Fitting a minibinder to the loops of an EfeO-type cupredoxin-like domain

This site poses a problem of mixed chemistry. It is made almost entirely of loops, where nonpolar side chains lie among acids, histidines and exposed backbone. A binder has to cover the greasy parts without stripping water from polar groups and leaving them unpartnered. The target is an EfeO-type cupredoxin-like domain-containing protein from Alphaproteobacteria, and the binder is a 65-residue chain with two helices joined by a loop. Every structure and binding outcome here is computed, not measured.

Target sequence: MHAAMTAAAAGFALCASAALAEEFTVTMSGETYAPDRIRAATGDTIRFVNDDAANHNVFVPTAGHALDIGAQEPGEERTLVLRTPGIFQVECVIHPHMLLTVEVSG

Starting binder: QETYEEAFLRMYARFRREIRERHPRRFEAGAPPPASPEEEAELQAMMREMQRSFAELRREFERQQ

Modelled complex:
């Protein structure tokens, strides 16, 4: 009687690969953020592009996420790395209807 | 003993309140039309003042290290 020993192949290679970090582009135009909602993960980035004729700023007045990226002149870009899980809002202080909601999973 | 974030949020609320007082139509419900050139120039000047104040706040916090 011969017992066949089945070697367990290293099937561990089929485990899900870690997703690569994503970059989202947010355009400021017509006194809006486009898109105005983002669902991201910790480690992702947002590239803010001012495609408007006026200066706008990227301000996060949410507790736990407070941040001032600064004013952006037409054509300027700024990058934000998403390090903290949670939900926060991005605002332009002088244009109160400019609002972006960001959800960061972690 | 106010933290940097608490001071940041308080200062933001102060500037937002000042803008609302001077430009109340910008805060009405719905999406208002873009500001006139004259109104936009004043709003931009207020934003520059805010940026200077936040830079000073940042320096004050760093000096408390």
């Amino acid at each position: 009687m011969h017992a066949a020993m089945t070697a367990a192949a290293a099937g561990f290679a089929l485990c899900a690969s870690a997703a690569l970090a994503e970059e989202f582009t947010v355009t400021m135009s017509g006194e809006t953020y486009a898109p105005d909602r983002i669902r991201a993960a910790t480690g992702d980035t947002i590239r803010f592009v001012n495609d408007d004729a006026a200066n706008h700023n990227v301000f996060v007045p949410t507790a736990g996420h407070a941040l001032d990226i600064g004013a952006q002149e037409p054509g300027e870009e700024r990058t934000l790395v998403l390090r903290t899980p949670g939900i926060f809002q991005v605002e332009c202080v002088i244009h109160p209807h400019m609002l972006l909601t960001v959800e960061v999973s972690g | 003993q106010e933290t940097y974030e608490e001071a940041f949020l308080r200062m933001y609320a102060r500037f937002r309140r000042e803008i609302r007082e001077r430009h109340p139509r910008r805060f009405e419900a719905g999406a208002p039309p873009p500001a006139s050139p004259e109104e936009e120039a004043e709003l931009q000047a207020m934003m520059r003042e805010m940026q200077r104040s936040f830079a000073e706040l940042r320096r004050e916090f760093e000096r408390q290290q």

Each mutant is made from the best design so far, called the template, and compared with it. Edits always refer to binder residues.

In the L9Q+Y12M mutant, the binder's predicted hold on the target is far weaker. In the template, both residues sit on helix 1. L9 rests on target P61 and A63, while Y12 covers target F59, P61 and V93 and hydrogen bonds to E91. The mutant has no reliable placement. Adding an amide and removing a ring may spoil this nonpolar contact, but the two effects cannot be separated.

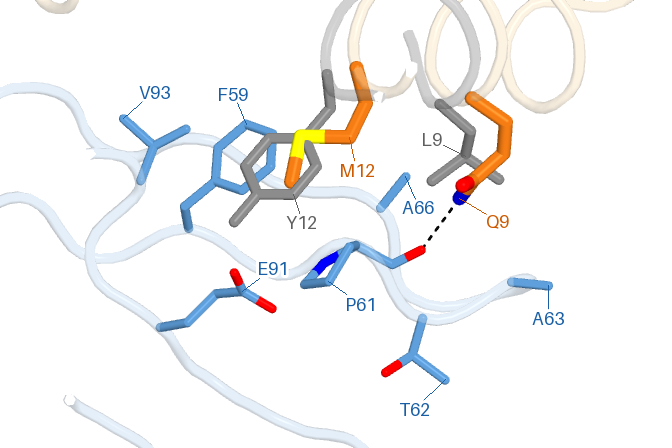
L9Q+Y12M near target F59, P61, A63, E91 and V93, with old side chains gray, new ones orange and target residues blue. Only one of the repeated predictions is pictured each time, with dashes for its possible hydrogen bonds; only those that persist from model to model count as bonds in the text.

R26H is predicted to bind about as well as the template, which stays. In the binder's loop, R26 forms a salt bridge with target E31, lies against P96 and makes a backbone hydrogen bond to H97. Histidine keeps only the P96 contact, adding packing on target H95 and a hydrogen bond to the I94 backbone. The new contacts seem to offset the lost ones.

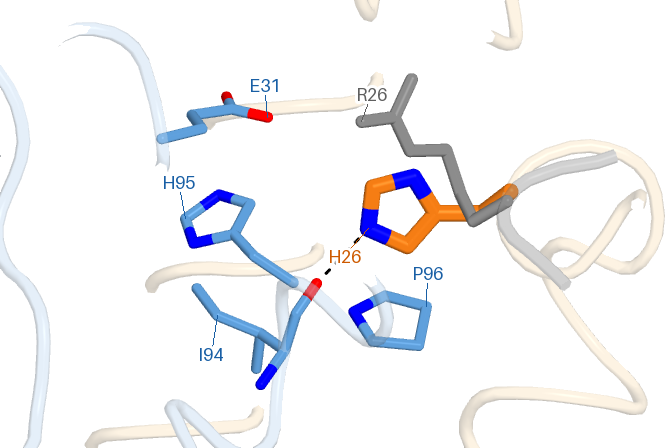
R26H beside target E31, I94, H95 and P96.

I19L+Q44S greatly improves predicted binding and becomes the template. On helix 1, position 19 shifts from target V93 and I94 to I94 and P96, while binder F15 gains contact with V93 and I94. On helix 2, Q44 packs on target N55 and I94 and bonds to the N55 backbone, whereas serine makes just a hydrogen bond to N55. The nonpolar patch may be better covered, though neither edit can be credited alone.

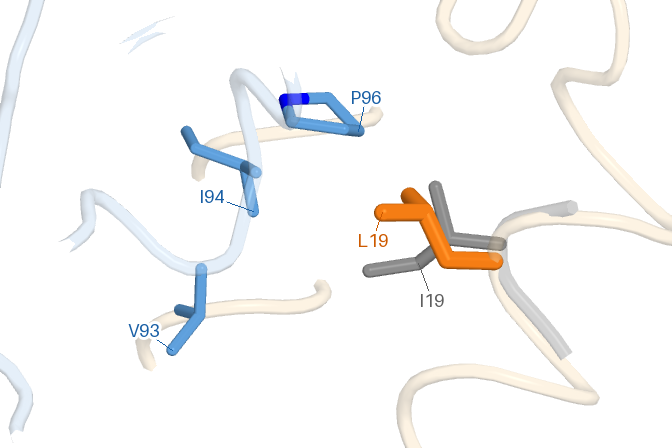
I19L with target V93, I94 and P96.

With E5P+A35I, the modelled grip is far weaker. E5, early in helix 1, lies against target A63 and A66 and hydrogen bonds to the G64 backbone. A35, in the loop, only grazes target E31. No dependable pose emerges for the mutant. Proline cannot reproduce glutamate's side-chain bond, but the bulkier isoleucine could also contribute.

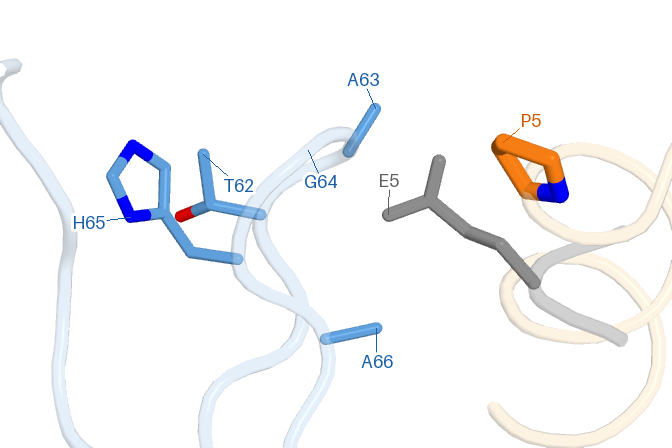
E5P beside the target stretch from T62 to A66.

Q51R is predicted to bind less well than the template. On helix 2, Q51 hydrogen bonds to target D68 and touches G70. Arginine makes a salt bridge with D68 and touches both G70 and A71, so the contacts alone do not explain the loss. An exposed salt bridge may not repay the cost of desolvating and ordering a long, charged side chain.

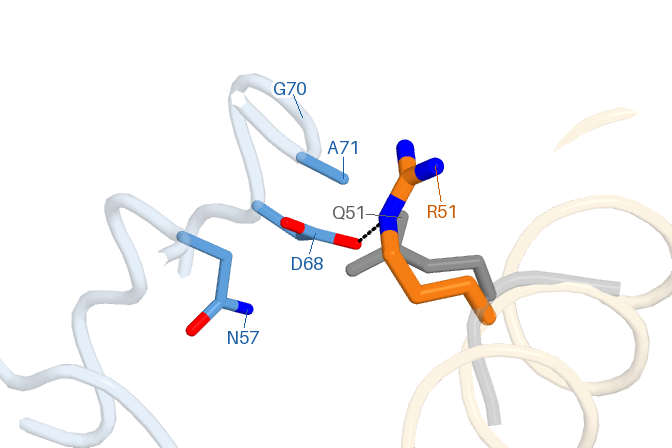
Q51R near target N57, D68, G70 and A71.

F8L leaves predicted binding about where it was and is not kept. The helix 1 phenylalanine spans target F59, A66, L67 and D68. Leucine retains all but D68, which binder F54 now touches. A ring appears dispensable here when another sizeable nonpolar group replaces it.

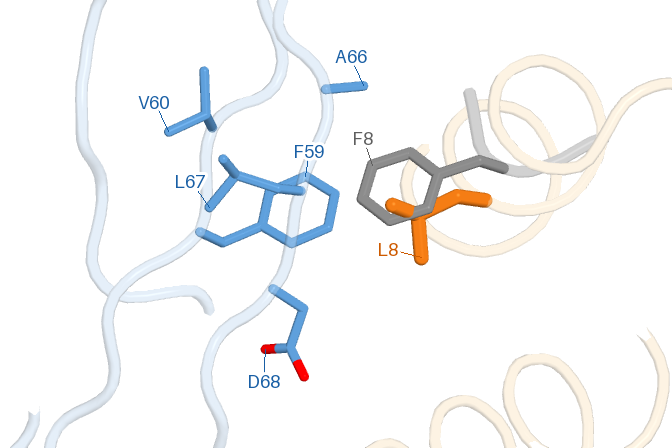
F8L against target F59, A66, L67 and D68.

In the F54K mutant, the computed hold is stronger, and this becomes the template. F54, on helix 2, rests against target F59. Lysine instead lies along target D68, forming a salt bridge and a hydrogen bond to its backbone. Unlike the Q51R edit, this one recruits a new partner for the acid while leaving Q51 in place, which may explain the difference.

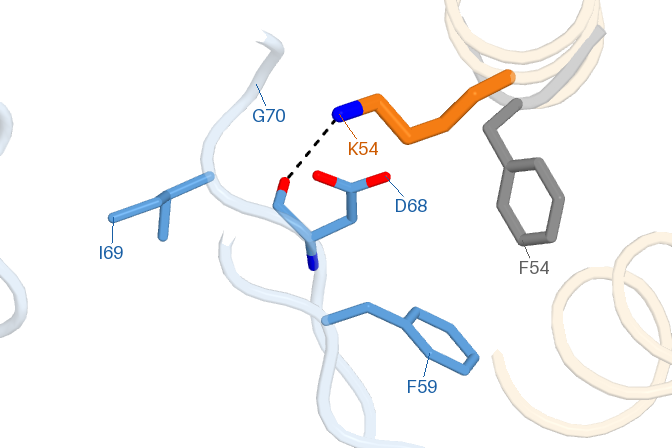
F54K with target F59, D68, I69 and G70.

E5R+M47R is expected to bind far worse than the template. E5 bonds to the backbone of target G64 and A66, and M47 on helix 2 nestles among target N55, H56, N57, A71, V93 and I94. The mutant cannot be placed with confidence. Reversing the charge at 5 or forcing a charge into methionine's partly nonpolar niche could each be costly.

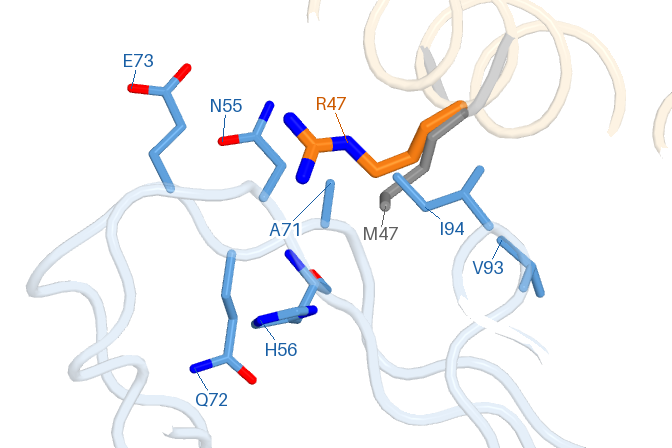
M47R, with the mutant laid onto the earlier design's pose, among target N55, H56, A71, V93 and I94.

L9M+E40S sharply impairs predicted binding. L9 sits on target P61 and A66. E40, on helix 2, hydrogen bonds to target H95, although it lies near the like charge of E31. With no trustworthy mutant pose, the cause is uncertain. Serine would ease the repulsion but may not reach H95, and flexible methionine may fit less snugly than leucine.

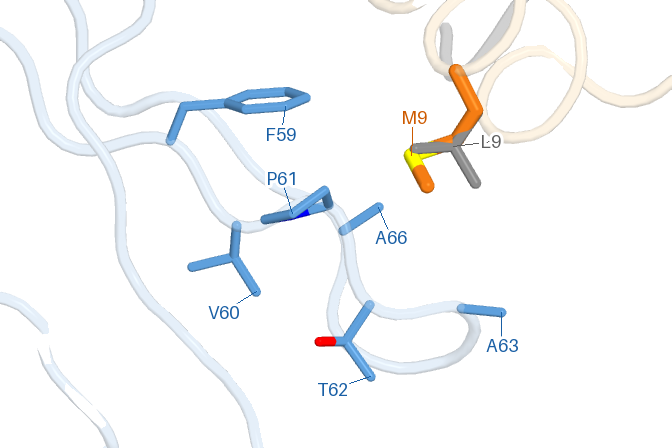
L9M near target F59, P61, A63 and A66.

P34L+M50V gives a stronger predicted hold and is carried forward. Loop position 34 has no lasting target contact with either side chain, and position 50 on helix 2 touches target V93 with both. The changes appear elsewhere: binder Y12 trades its hydrogen bond to target E91 for one to D68, and binder L19 regains contact with target P96. The gain may be indirect, and neither edit is tested alone.

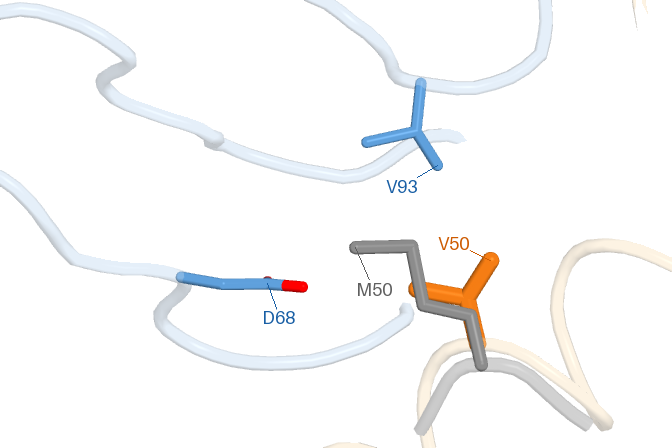
M50V with target D68 and V93.

K54N falls below the template in computed binding. In this template, K54 lies along target D68 and bonds to its backbone, without a steady salt bridge. Asparagine scarcely reaches D68. Together with the phenylalanine result, this suggests that the position benefits from length and a hydrogen bond donor at the tip, with charge perhaps helping.

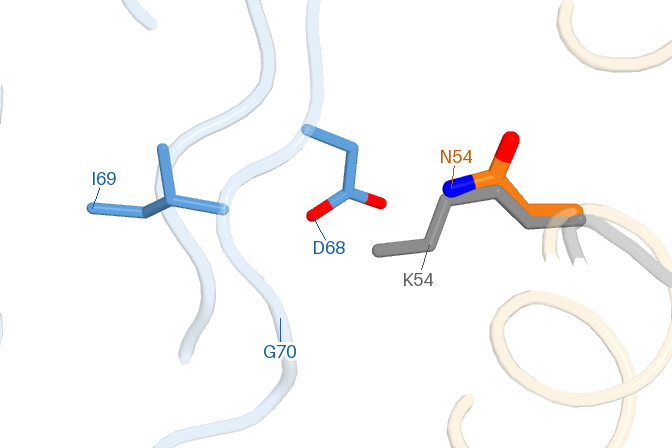
K54N beside target D68, I69 and G70.

E5D greatly weakens predicted binding. Aspartate keeps the charge but is one methylene shorter. It loses the packing on target A63 and the bond to the G64 backbone, and only brushes G64 and A66. This single edit suggests that reach matters at position 5 and that negative charge is not enough.

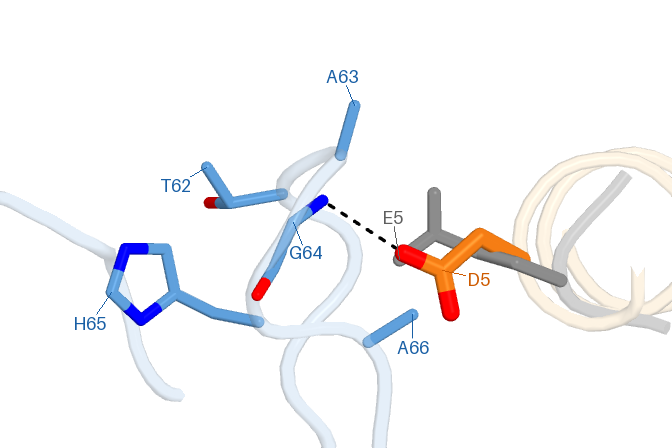
E5D next to target A63, G64, H65 and A66.

In the S44E+Q51E mutant, the modelled hold is weaker. S44 hardly meets the target in this template, whereas E44 hydrogen bonds to target N55. E51 bonds to the target A71 backbone, but replaces glutamine's bond to D68 with a close approach of like charges. Binder K54 swaps its bond to the D68 backbone for a salt bridge. Repulsion at 51 is a plausible cause, though the pairing leaves that unproven.

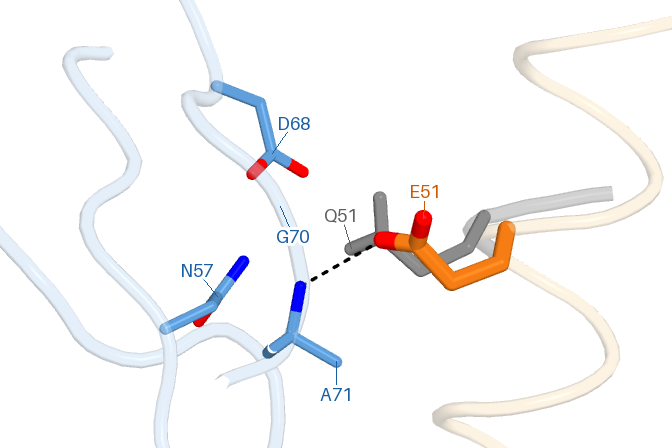
Q51E near target N57, D68, G70 and A71.

E5Y+M47I is predicted to bind far less well than the template, and no convincing pose is found. Tyrosine removes the carboxylate that bonds to target G64. Isoleucine stays nonpolar, but its short, branched shape may not follow methionine across target H56, N57, A71, V93 and I94. Either edit could be responsible.

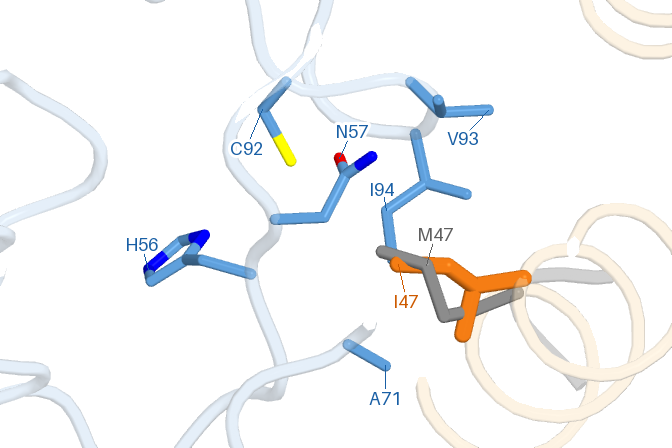
M47I among target H56, N57, A71, V93 and I94.

E5Y+R26K also does great harm to computed binding. K26 preserves arginine's contacts with target E31, P96 and H97. Y5, however, keeps only target A66, losing A63 and the G64 bond. Binder F8 also leaves target A66, and binder Y12 switches from target D68 back to E91. This points toward position 5, in line with E5D, without clearing R26K.

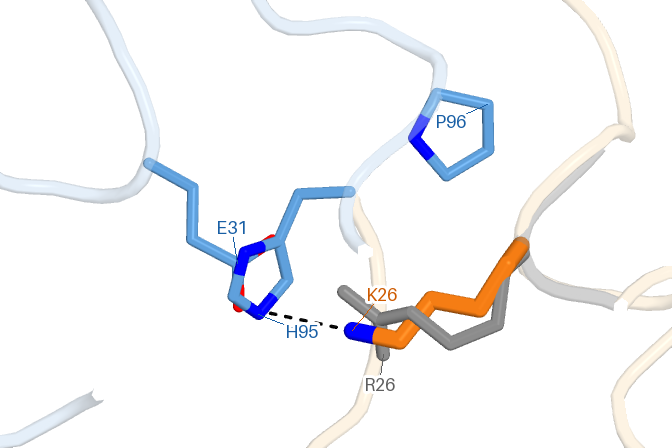
R26K with target E31, H95 and P96.

With Q51V, the expected hold is weaker. Valine gives up the hydrogen bond to target D68 and the packing on G70, and makes only a glancing contact with A71. Given the arginine and glutamate mutants as well, a neutral side chain able to donate a hydrogen bond seems the best match among those tried.

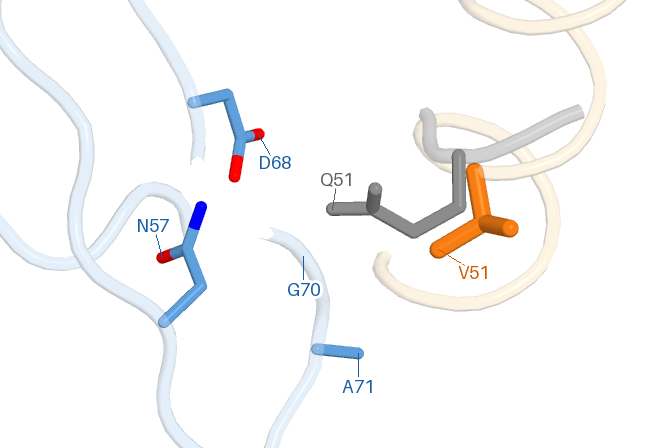
Q51V beside target N57, D68, G70 and A71.

The best design overall carries I19L+P34L+Q44S+M50V+F54K. It is predicted to bind far better than the starting binder, and its interface is modelled with confidence.

Final binder: QETYEEAFLRMYARFRRELRERHPRRFEAGAPPLASPEEEAELSAMMREVQRSKAELRREFERQQ

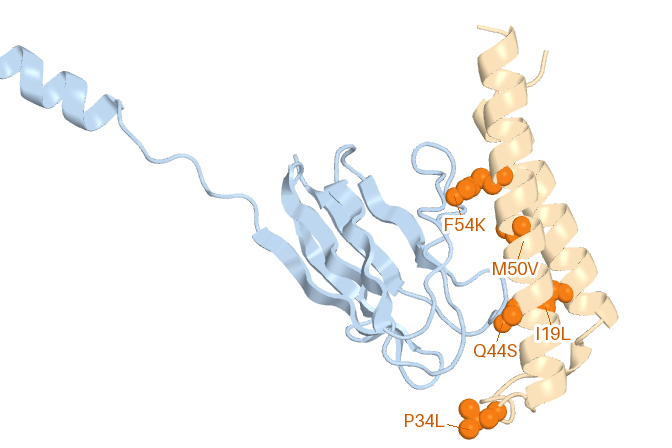
The whole final complex, with the target pale blue, the binder pale orange and side chains that differ from the start as orange spheres.

The predictions favor a binder that covers two nonpolar patches and meets the nearby polar groups with side chains of the right length. Binder F8, L9 and Y12 cover the patch around target F59, P61 and A66, and leucine also serves at 8. Binder L19, F27, L43, M46, M47 and V50 cover target V93, I94 and P96, although most of these individual choices are not tested alone. In the loop, either arginine or histidine suits position 26 beside target P96.

The clearest polar preferences are glutamate at binder position 5, reaching the target G64 backbone, and glutamine at 51 and lysine at 54, which join Y12 around target D68. The predictions argue against shortening these three side chains or putting a charge at 51. Replacing L9, Y12, E40 or M47 also calls for caution, though that evidence comes only from paired edits.